How does a nanobody hold on to a helical surface where greasy side chains lie among charged and polar ones? It has to cover the former without stranding the latter away from water or a partner. The target here is the phosphocarrier protein HPr from Paenibacillus. Nothing below is measured: every structure and outcome is a prediction.

Target: MEREVRVNHAEGLHARPAADIMKLAGQYQSRLSVVHGGKSANAKSMVSLLRLGVQQGQSVVVRAEGPDEEEALTALADFLEDAARSL

Starting nanobody: DVQLVESGGGLVQAGGSLGLSCAASGTIPKIFLAGWYRQAPGKQREMVATSLSSGSTNYADSAKGRFTISRDNAKNTVYLQMNSLKPEDTAVYYCNYLILRPDGSLDEYWGQGTQVTVSS

Predicted starting complex, target first:
């Protein structure tokens, strides 16, 4: 399953938010990926996430496939949107 | 620094119930994801239940219908109500928090664990 979300982190998907995405993805069995500009990144790969070049305010598609895909998708989507509202 | 303390573990007969709690020390910003995990001797640690700050919950198949995760955000406390306990539920139970800091980062914390033993 998949969902379009806006990335609200001030740094976009640079080093710190990418590391936190990897930490969050590690809590789920499902395969998580982030899609932007025709590129797909494994949420458990720092290099792949950084290569997306996502800036603050840009939208991405989050994909989750696996036994806990709905929960994993919701968690990653909430993180991408909620972090900006916490700032 | 944040410290998580589990409580409520102990010895219980099969079919019984236990309530676990996990309290965080000090003032913390936001518990983004809270979870209960367990590890039996010789086995890998496994997820039991998780709760997102948005209210979404997730349960392992072995826990569905018997266990309920809940949280009291005002007290920075997460609970696991365990009903209809079976000997195979015997394990050390750990709580885990992902804390969302004001700068948007996630910090991870684990408790020390509490033993749950279910006798037949």
């Amino acid at each position: 399953m998949e969902r379009e979300v806006r990335v609200n982190h001030a740094e976009g998907l640079h080093a710190r938010p990418a590391a936190d995405i990897m930490k969050l993805a590690g809590q789920y069995q499902s395969r998580l990926s982030v899609v932007h500009g025709g590129k797909s990144a494994n949420a458990k790969s720092m290099v792949s996430l950084l290569r997306l070049g996502v800036q603050q305010g840009q939208s991405v598609v989050v994909r989750a496939e696996g036994p806990d895909e709905e929960e994993a998708l919701t968690a990653l989507a909430d993180f991408l949107e909620d972090a900006a509202r916490s700032l | 620094d944040v410290q998580l303390v589990e409580s409520g573990g102990g010895l219980v007969q099969a079919g019984g119930s236990l309530g676990l709690s996990c309290a965080a020390s000090g003032t913390i910003p936001k518990i983004f994801l809270a979870g209960w995990y367990r590890q039996a001797p010789g086995k890998q640690r496994e997820m039991v239940a998780t709760s997102l700050s948005s209210g979404s919950t997730n349960y392992a198949d072995s826990a569905k219908g018997r266990f309920t995760i809940s949280r009291d955000n005002a007290k920075n406390t997460v609970y696991l109500q365990m009903n209809s306990l079976k000997p195979e539920d015997t394990a050390v139970y750990y709580c885990n928090y992902l804390i969302l800091r004001p700068d948007g980062s996630l910090d991870e914390y684990w408790g020390q664990g509490t033993q749950v033993t279910v006798s037949s």

Numbering is sequential along each chain. In the starting model, the binder's Phe32, Leu98, Leu100 and Leu106 cover the target's Leu24 and Phe79 between them. Binder Leu52 rests against target Thr74 and Ala75, while Tyr37 and Glu108 hydrogen-bond to target Gln27. Each trial alters the template, the best design so far, and is compared with it.

What is the predicted effect of p.Leu33Ile on binding?

Result: Negative. Leu33, in CDR1, lies against target Gln27, and with isoleucine the complex cannot be modelled confidently. Both side chains are equally greasy, so branching next to the backbone may be the difficulty.

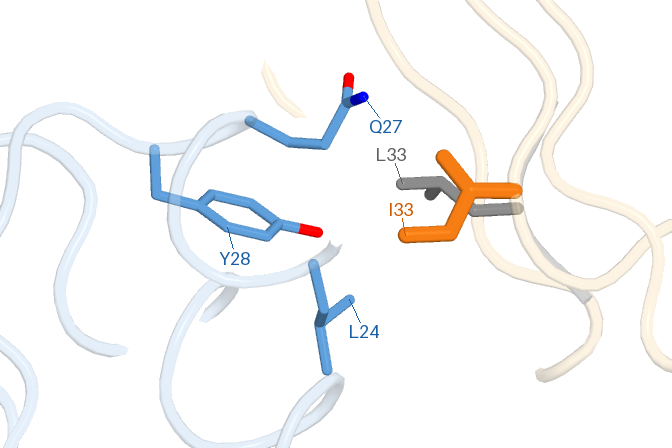
The p.Leu33Ile site near target Leu24, Gln27 and Tyr28, with the old side chain gray, the new one orange and target residues blue. Throughout, dashed lines are the polar contacts of just the one model drawn; a bond that most other predictions lack is treated as absent in the text.

Could you tell me whether p.Pro102Tyr + p.Asp103Ile + p.Asp107Trp improves affinity?

Result: No, predicted affinity drops. These CDR3 positions are peripheral: Pro102 grazes target Ser86 and Leu87, Asp107 grazes Lys23, and Asp103 has no steady partner. The variant has no dependable docking, and the contacts do not say why.

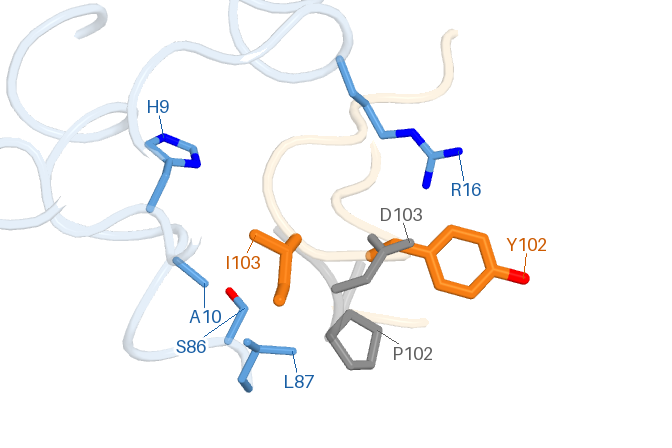
Substitutions p.Asp103Ile and p.Pro102Tyr, with target His9, Arg16, Ser86 and Leu87.

Can I order p.Ser56Gly + p.Arg101Gln without worrying about losing binding?

Result: Yes, binding is expected to improve. Neither position, in CDR2 and CDR3 respectively, touches the target consistently before or after, so contacts leave the gain unexplained. Both substitutions enter the template, whose model also shows binder Asp103 forming a salt bridge with target Arg16.

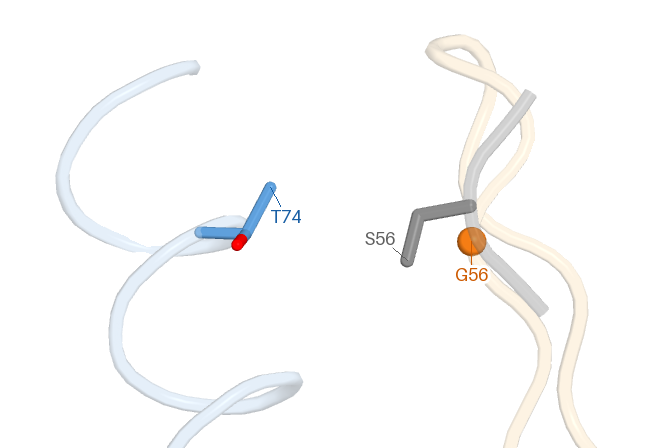
Substitution p.Ser56Gly beside target Thr74.

What does p.Phe32Arg + p.Leu52Thr + p.Asp103Gly do to computed binding?

Result: Strongly negative. Phe32 in CDR1 covers target Leu24, Asp78 and Phe79, Leu52 in CDR2 covers Thr74 and Ala75, and Asp103 pairs with Arg16. No reliable arrangement emerges once they are replaced. Putting a charge against a greasy patch is a plausible cost, though not isolated here.

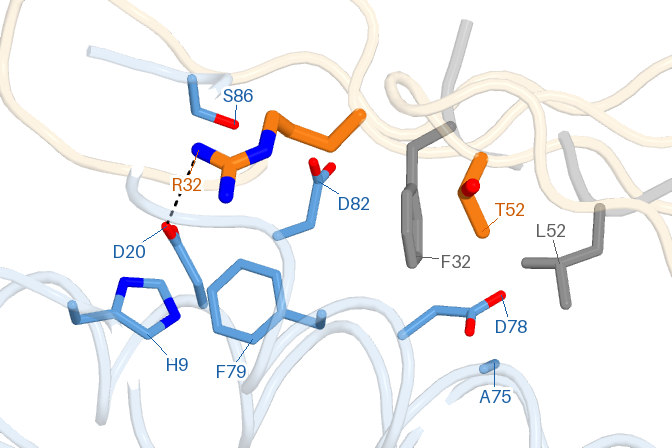
Substitutions p.Phe32Arg and p.Leu52Thr, with target Ala75, Asp78, Phe79 and Asp82.

Does p.Leu98Asn + p.Gly104Leu + p.Asp107Tyr improve affinity?

Result: No, modelled affinity is about steady. Within CDR3, Asn98 gives up leucine's hold on target Lys23 and Leu24 and only brushes Gln27. Two marginal positions engage, Leu104 with target His9, Ala83 and Leu87, and Tyr107 with Arg16. Binder Glu108 gains a salt bridge to Lys23, while Leu106 loses its backbone bond there and Leu33 leaves Gln27. Gains and losses may cancel, and the template stays.

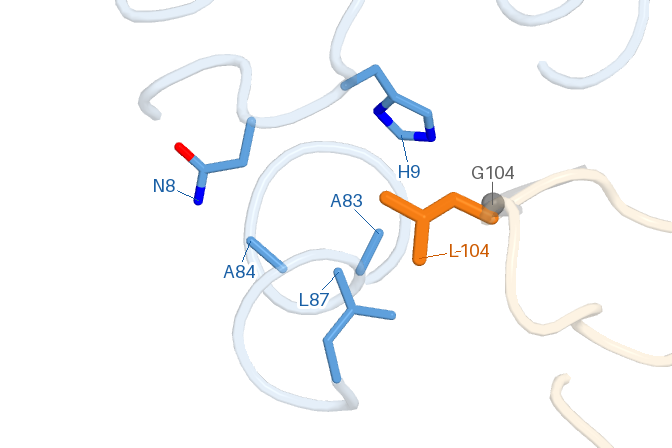
Substitution p.Gly104Leu among target His9, Ala83 and Leu87.

Can I order p.Asp103Leu + p.Leu106Pro + p.Glu108Asp without risking binding?

Result: No, predicted binding falls sharply. Binder Leu106 nestles against target Asp20 and Phe79, and its backbone hydrogen-bonds to Asp20 and Lys23. Proline has no backbone NH to donate, Leu103 cannot form a salt bridge with Arg16, and the shorter Asp108 may not reach Gln27. With the variant's placement uncertain, any of these could matter.

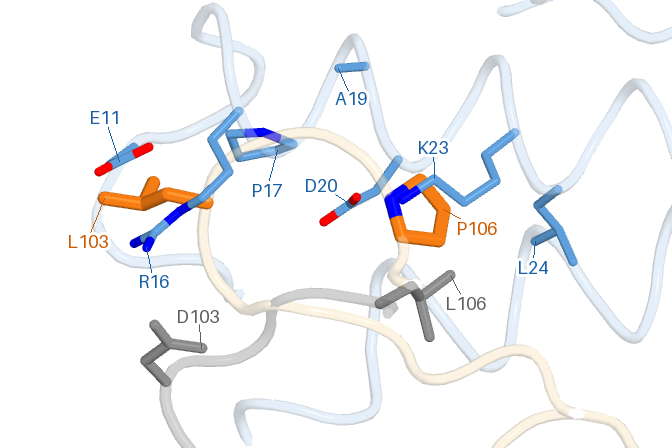
Substitutions p.Leu106Pro and p.Asp103Leu, overlaid on the template's pose near target Arg16, Asp20 and Lys23.

How does p.Leu52Ala + p.Asp103Gln + p.Leu106Tyr affect predicted binding?

Result: Very negatively. Alanine offers target Thr74 and Ala75 less surface, glutamine lacks the charge to pair with Arg16, and tyrosine may crowd Leu106's place by Asp20 and Phe79. These remain guesses, since the model settles on no convincing complex.

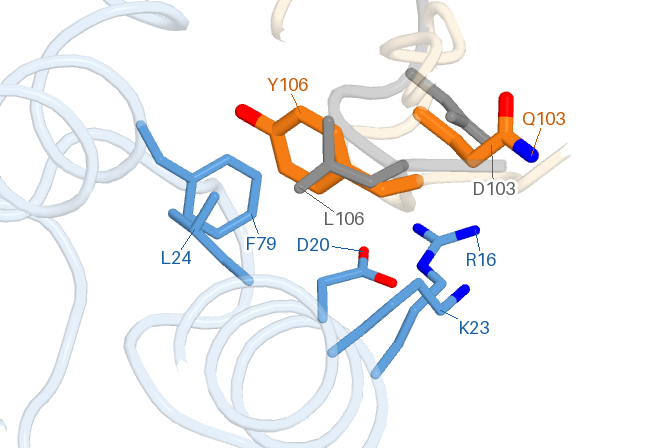
Substitutions p.Leu106Tyr and p.Asp103Gln, overlaid on the template's pose near target Arg16, Asp20 and Phe79.

Would you tell me whether p.Phe32Tyr improves affinity?

Result: Yes, computed affinity improves. The ring still covers target Leu24 and Phe79, exchanges Asp78 for Ala84, and now hydrogen-bonds to the backbone of Ala75 and Phe79. The hydroxyl seems to add a polar anchor while preserving greasy contact.

Around it, binder Lys30 bonds to the Ala84 backbone, Leu100 reaches Arg85, Asn58 moves from Glu71 to Asp68, and Ser54 loses its bond to Asp78. Tyr32 joins the template.

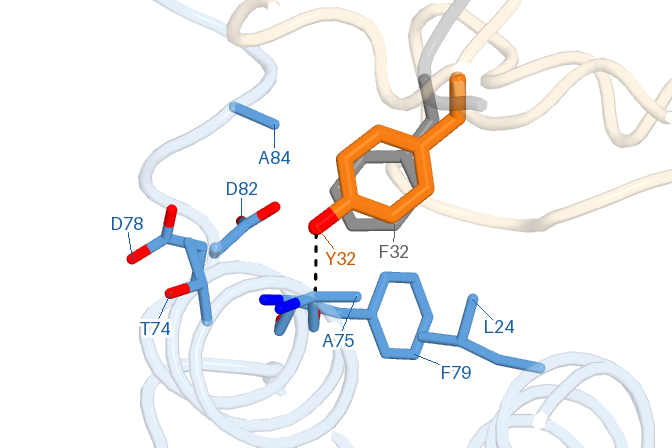
Substitution p.Phe32Tyr among target Leu24, Ala75, Phe79 and Ala84.

Is p.Tyr32Trp + p.Leu52Ile safe to order, as far as binding goes?

Result: No, a large loss is predicted. Tryptophan is bulkier and lacks the hydroxyl that presumably bonds to the target backbone, while isoleucine reshapes the contact with Thr74 and Ala75. The docking is unresolved, and neither substitution can be blamed alone.

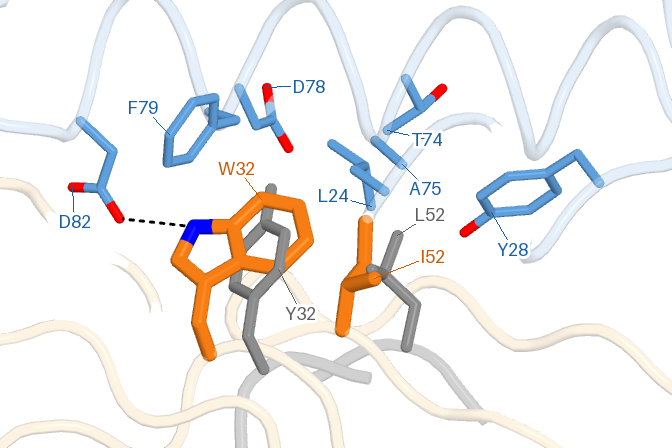
Substitutions p.Tyr32Trp and p.Leu52Ile, with target Leu24, Thr74, Ala75 and Phe79.

What is the modelled effect of p.Tyr32Phe + p.Leu33Thr + p.Thr50His?

Result: Strongly negative. Phe32 gives back the hydroxyl, Thr33 shortens a leucine that now lies against target Gln27 and Tyr28, and His50 enlarges a CDR2 residue with no steady partner. No trustworthy complex results. Undoing the earlier gain at position 32 probably contributes.

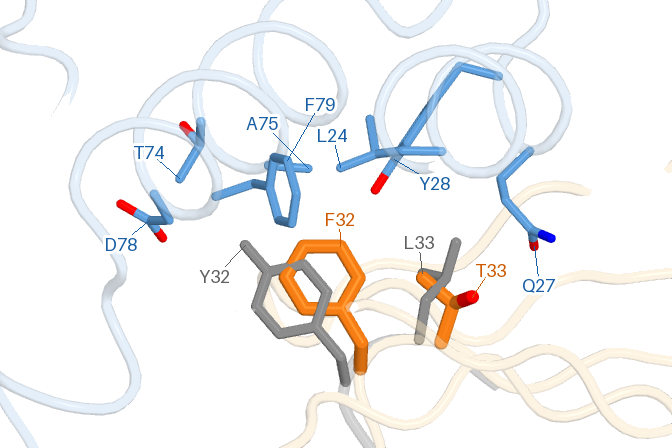
Substitutions p.Tyr32Phe and p.Leu33Thr, with target Leu24, Gln27, Tyr28 and Phe79.

Does p.Thr50His by itself improve affinity?

Result: No, predicted affinity drops steeply. Unlike threonine, histidine reaches target Gln27 and Tyr28, though without hydrogen-bonding to them. Binder Asn58 gains a backbone bond to Glu71, and Pro102 loses one to Arg85. Covering a polar ring without giving it a partner may cost more than the contact earns.

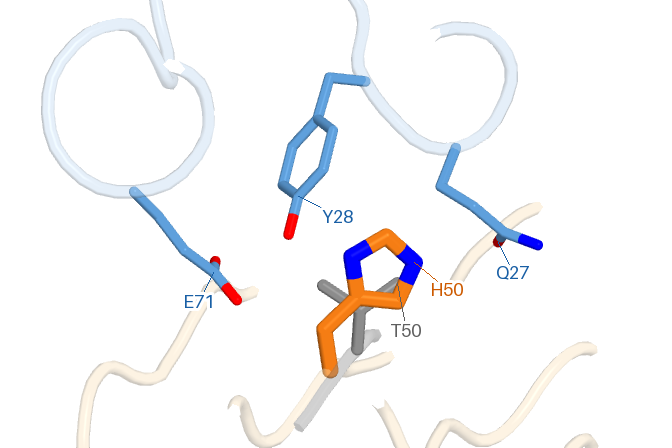
Substitution p.Thr50His beside target Gln27, Tyr28 and Glu71.

Can I order p.Leu33Thr alone without losing binding?

Result: No, binding is expected to fall a long way. Leucine's contact with target Gln27 and Tyr28 gives way to an uncertain placement of the whole binder. Threonine, like isoleucine, branches next to the backbone, a shape that may fit poorly among these neighbours.

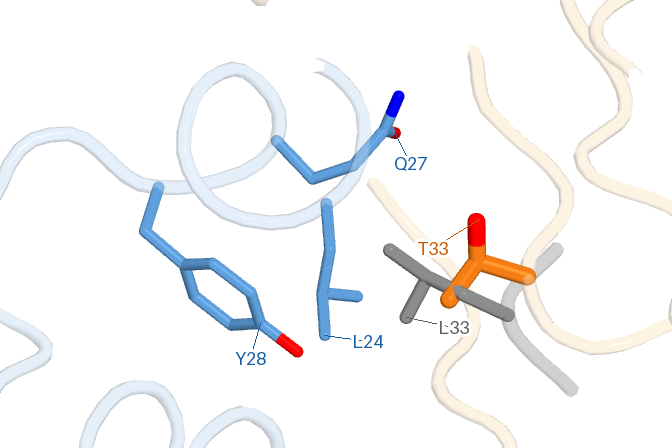
Substitution p.Leu33Thr beside target Leu24, Gln27 and Tyr28.

What is the predicted effect of p.Leu98Gln?

Result: Strongly negative. Leu98 presses against target Leu24, whereas glutamine only skims Lys23, Leu24 and Gln27. Binder Tyr32 and Lys30 let go of Ala84, and Leu33 of Tyr28, although Lys30 pairs with Asp82 and Asn58 returns to Glu71. An amide seems a poor cover for Leu24; the earlier Asn98 also lost this contact, but had companions that may have compensated.

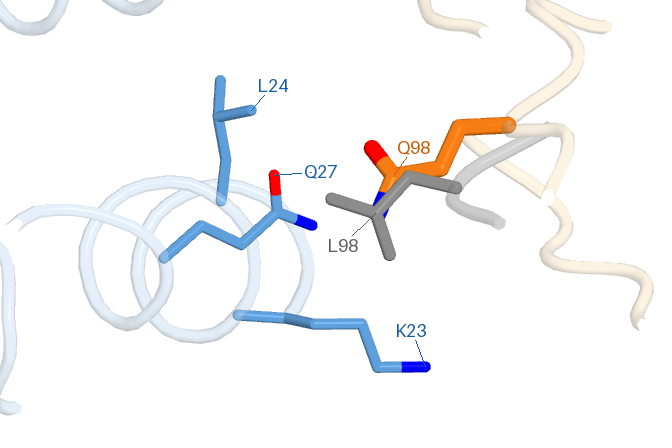
Substitution p.Leu98Gln facing target Lys23, Leu24 and Gln27.

Could you say whether p.Thr50His + p.Pro102Trp improves affinity?

Result: No, computed affinity is much lower. His50 again meets target Gln27 and Tyr28 without a hydrogen bond. Trp102 leans on Leu87 in place of proline's backbone bond to Arg85. Since His50 alone does badly too, we learn only that tryptophan does not rescue it.

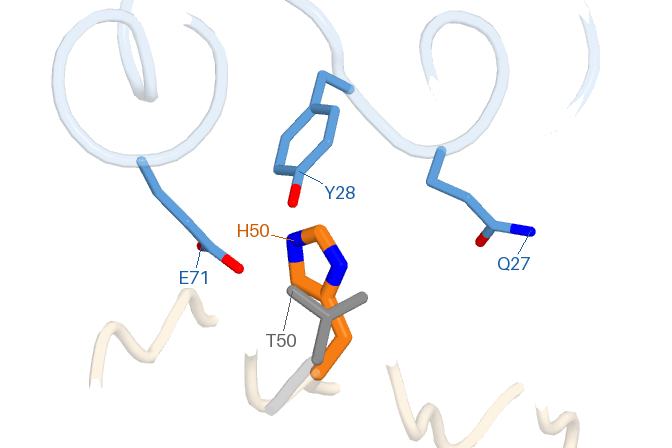
Substitution p.Thr50His, with target Gln27, Tyr28 and Glu71.

Can I order p.Leu52Met + p.Leu106His and keep binding?

Result: No, a major drop is predicted. Methionine replaces the leucine on target Thr74 and Ala75, and histidine replaces the one against Asp20, Leu24 and Phe79. A polar ring may suit that partly greasy spot badly, but the binder's position is too uncertain to tell.

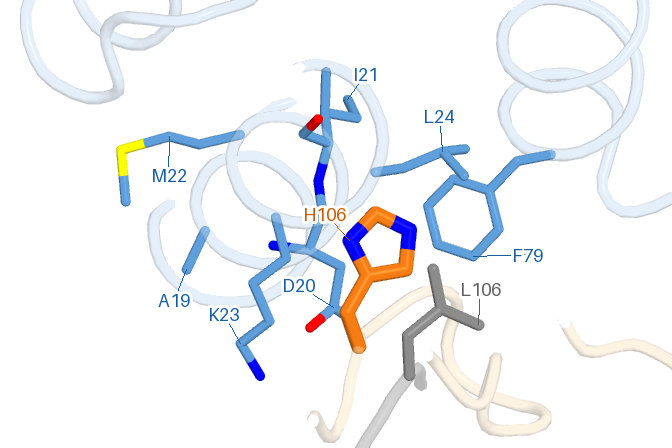
Substitution p.Leu106His, overlaid on the template's pose near target Asp20, Lys23, Leu24 and Phe79.

What does p.Leu33Thr + p.Thr50His + p.Leu52Ser do to predicted binding?

Result: Positive. Thr33 now hydrogen-bonds to target Gln27, as does His50, which also lies against Gln27 and Tyr28. Ser52 leaves leucine's place on Thr74 and Ala75 to contact Glu71 and hydrogen-bond to Tyr28. Binder Tyr37 and Glu108 surrender their bonds to Gln27, while Leu98 gains contact with it and Tyr32 with Ala75.

Thr33 and His50 each fare badly alone, so the benefit appears cooperative: perhaps the small serine leaves room for a polar network to form. Ser52 is never tried alone, so its own share is unknown. All three are kept.

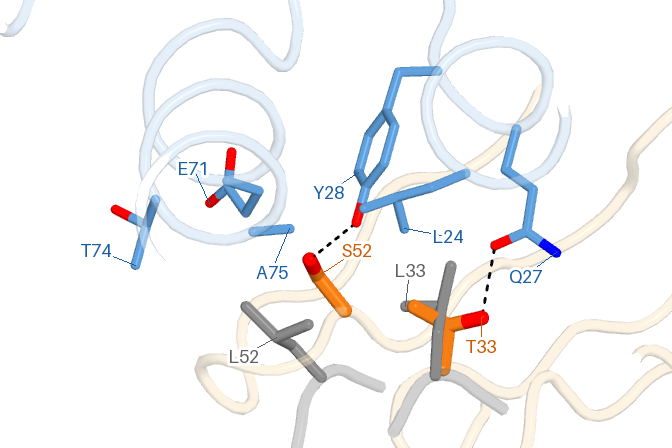
Substitutions p.Leu52Ser and p.Leu33Thr, with target Gln27, Tyr28, Glu71 and Ala75.

This template is the overall best, with a confidently modelled interface and predicted binding far better than the start. It carries p.Phe32Tyr + p.Leu33Thr + p.Thr50His + p.Leu52Ser + p.Ser56Gly + p.Arg101Gln.

Final nanobody: DVQLVESGGGLVQAGGSLGLSCAASGTIPKIYTAGWYRQAPGKQREMVAHSSSSGGTNYADSAKGRFTISRDNAKNTVYLQMNSLKPEDTAVYYCNYLILQPDGSLDEYWGQGTQVTVSS

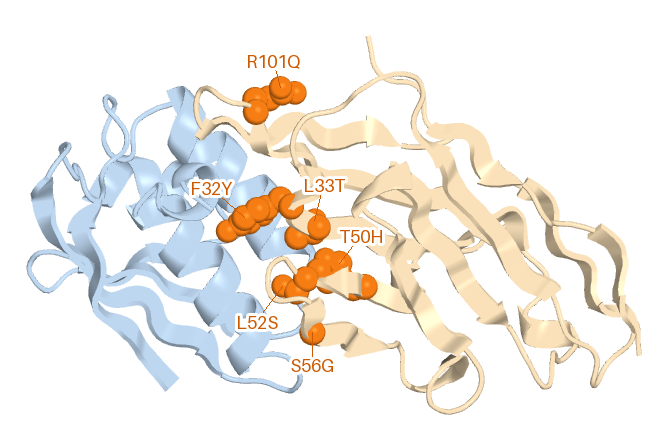
The final complex, with the target pale blue, the binder pale orange and side chains that differ from the start as orange spheres.

So what does this target want? The predictions favor greasy cover for its Leu24 and Phe79: tyrosine at binder position 32, which also bonds to the Ala75 backbone, and leucines at 98 and 106. In CDR3, Leu106's backbone bonds to target Asp20 and Lys23 and Pro102's to Arg85, while Leu100 touches Ala84. For the target's Gln27 and Tyr28, they favor hydrogen-bonding partners installed together: Thr33, His50 and Ser52, supported by framework-adjacent Asn96 at the base of CDR3.

They disfavor introducing Thr33 or His50 alone, or putting glutamine at 98. Arginine or tryptophan at 32, and every replacement of Asp103 or Leu106, also look unpromising, though these appear only in combinations.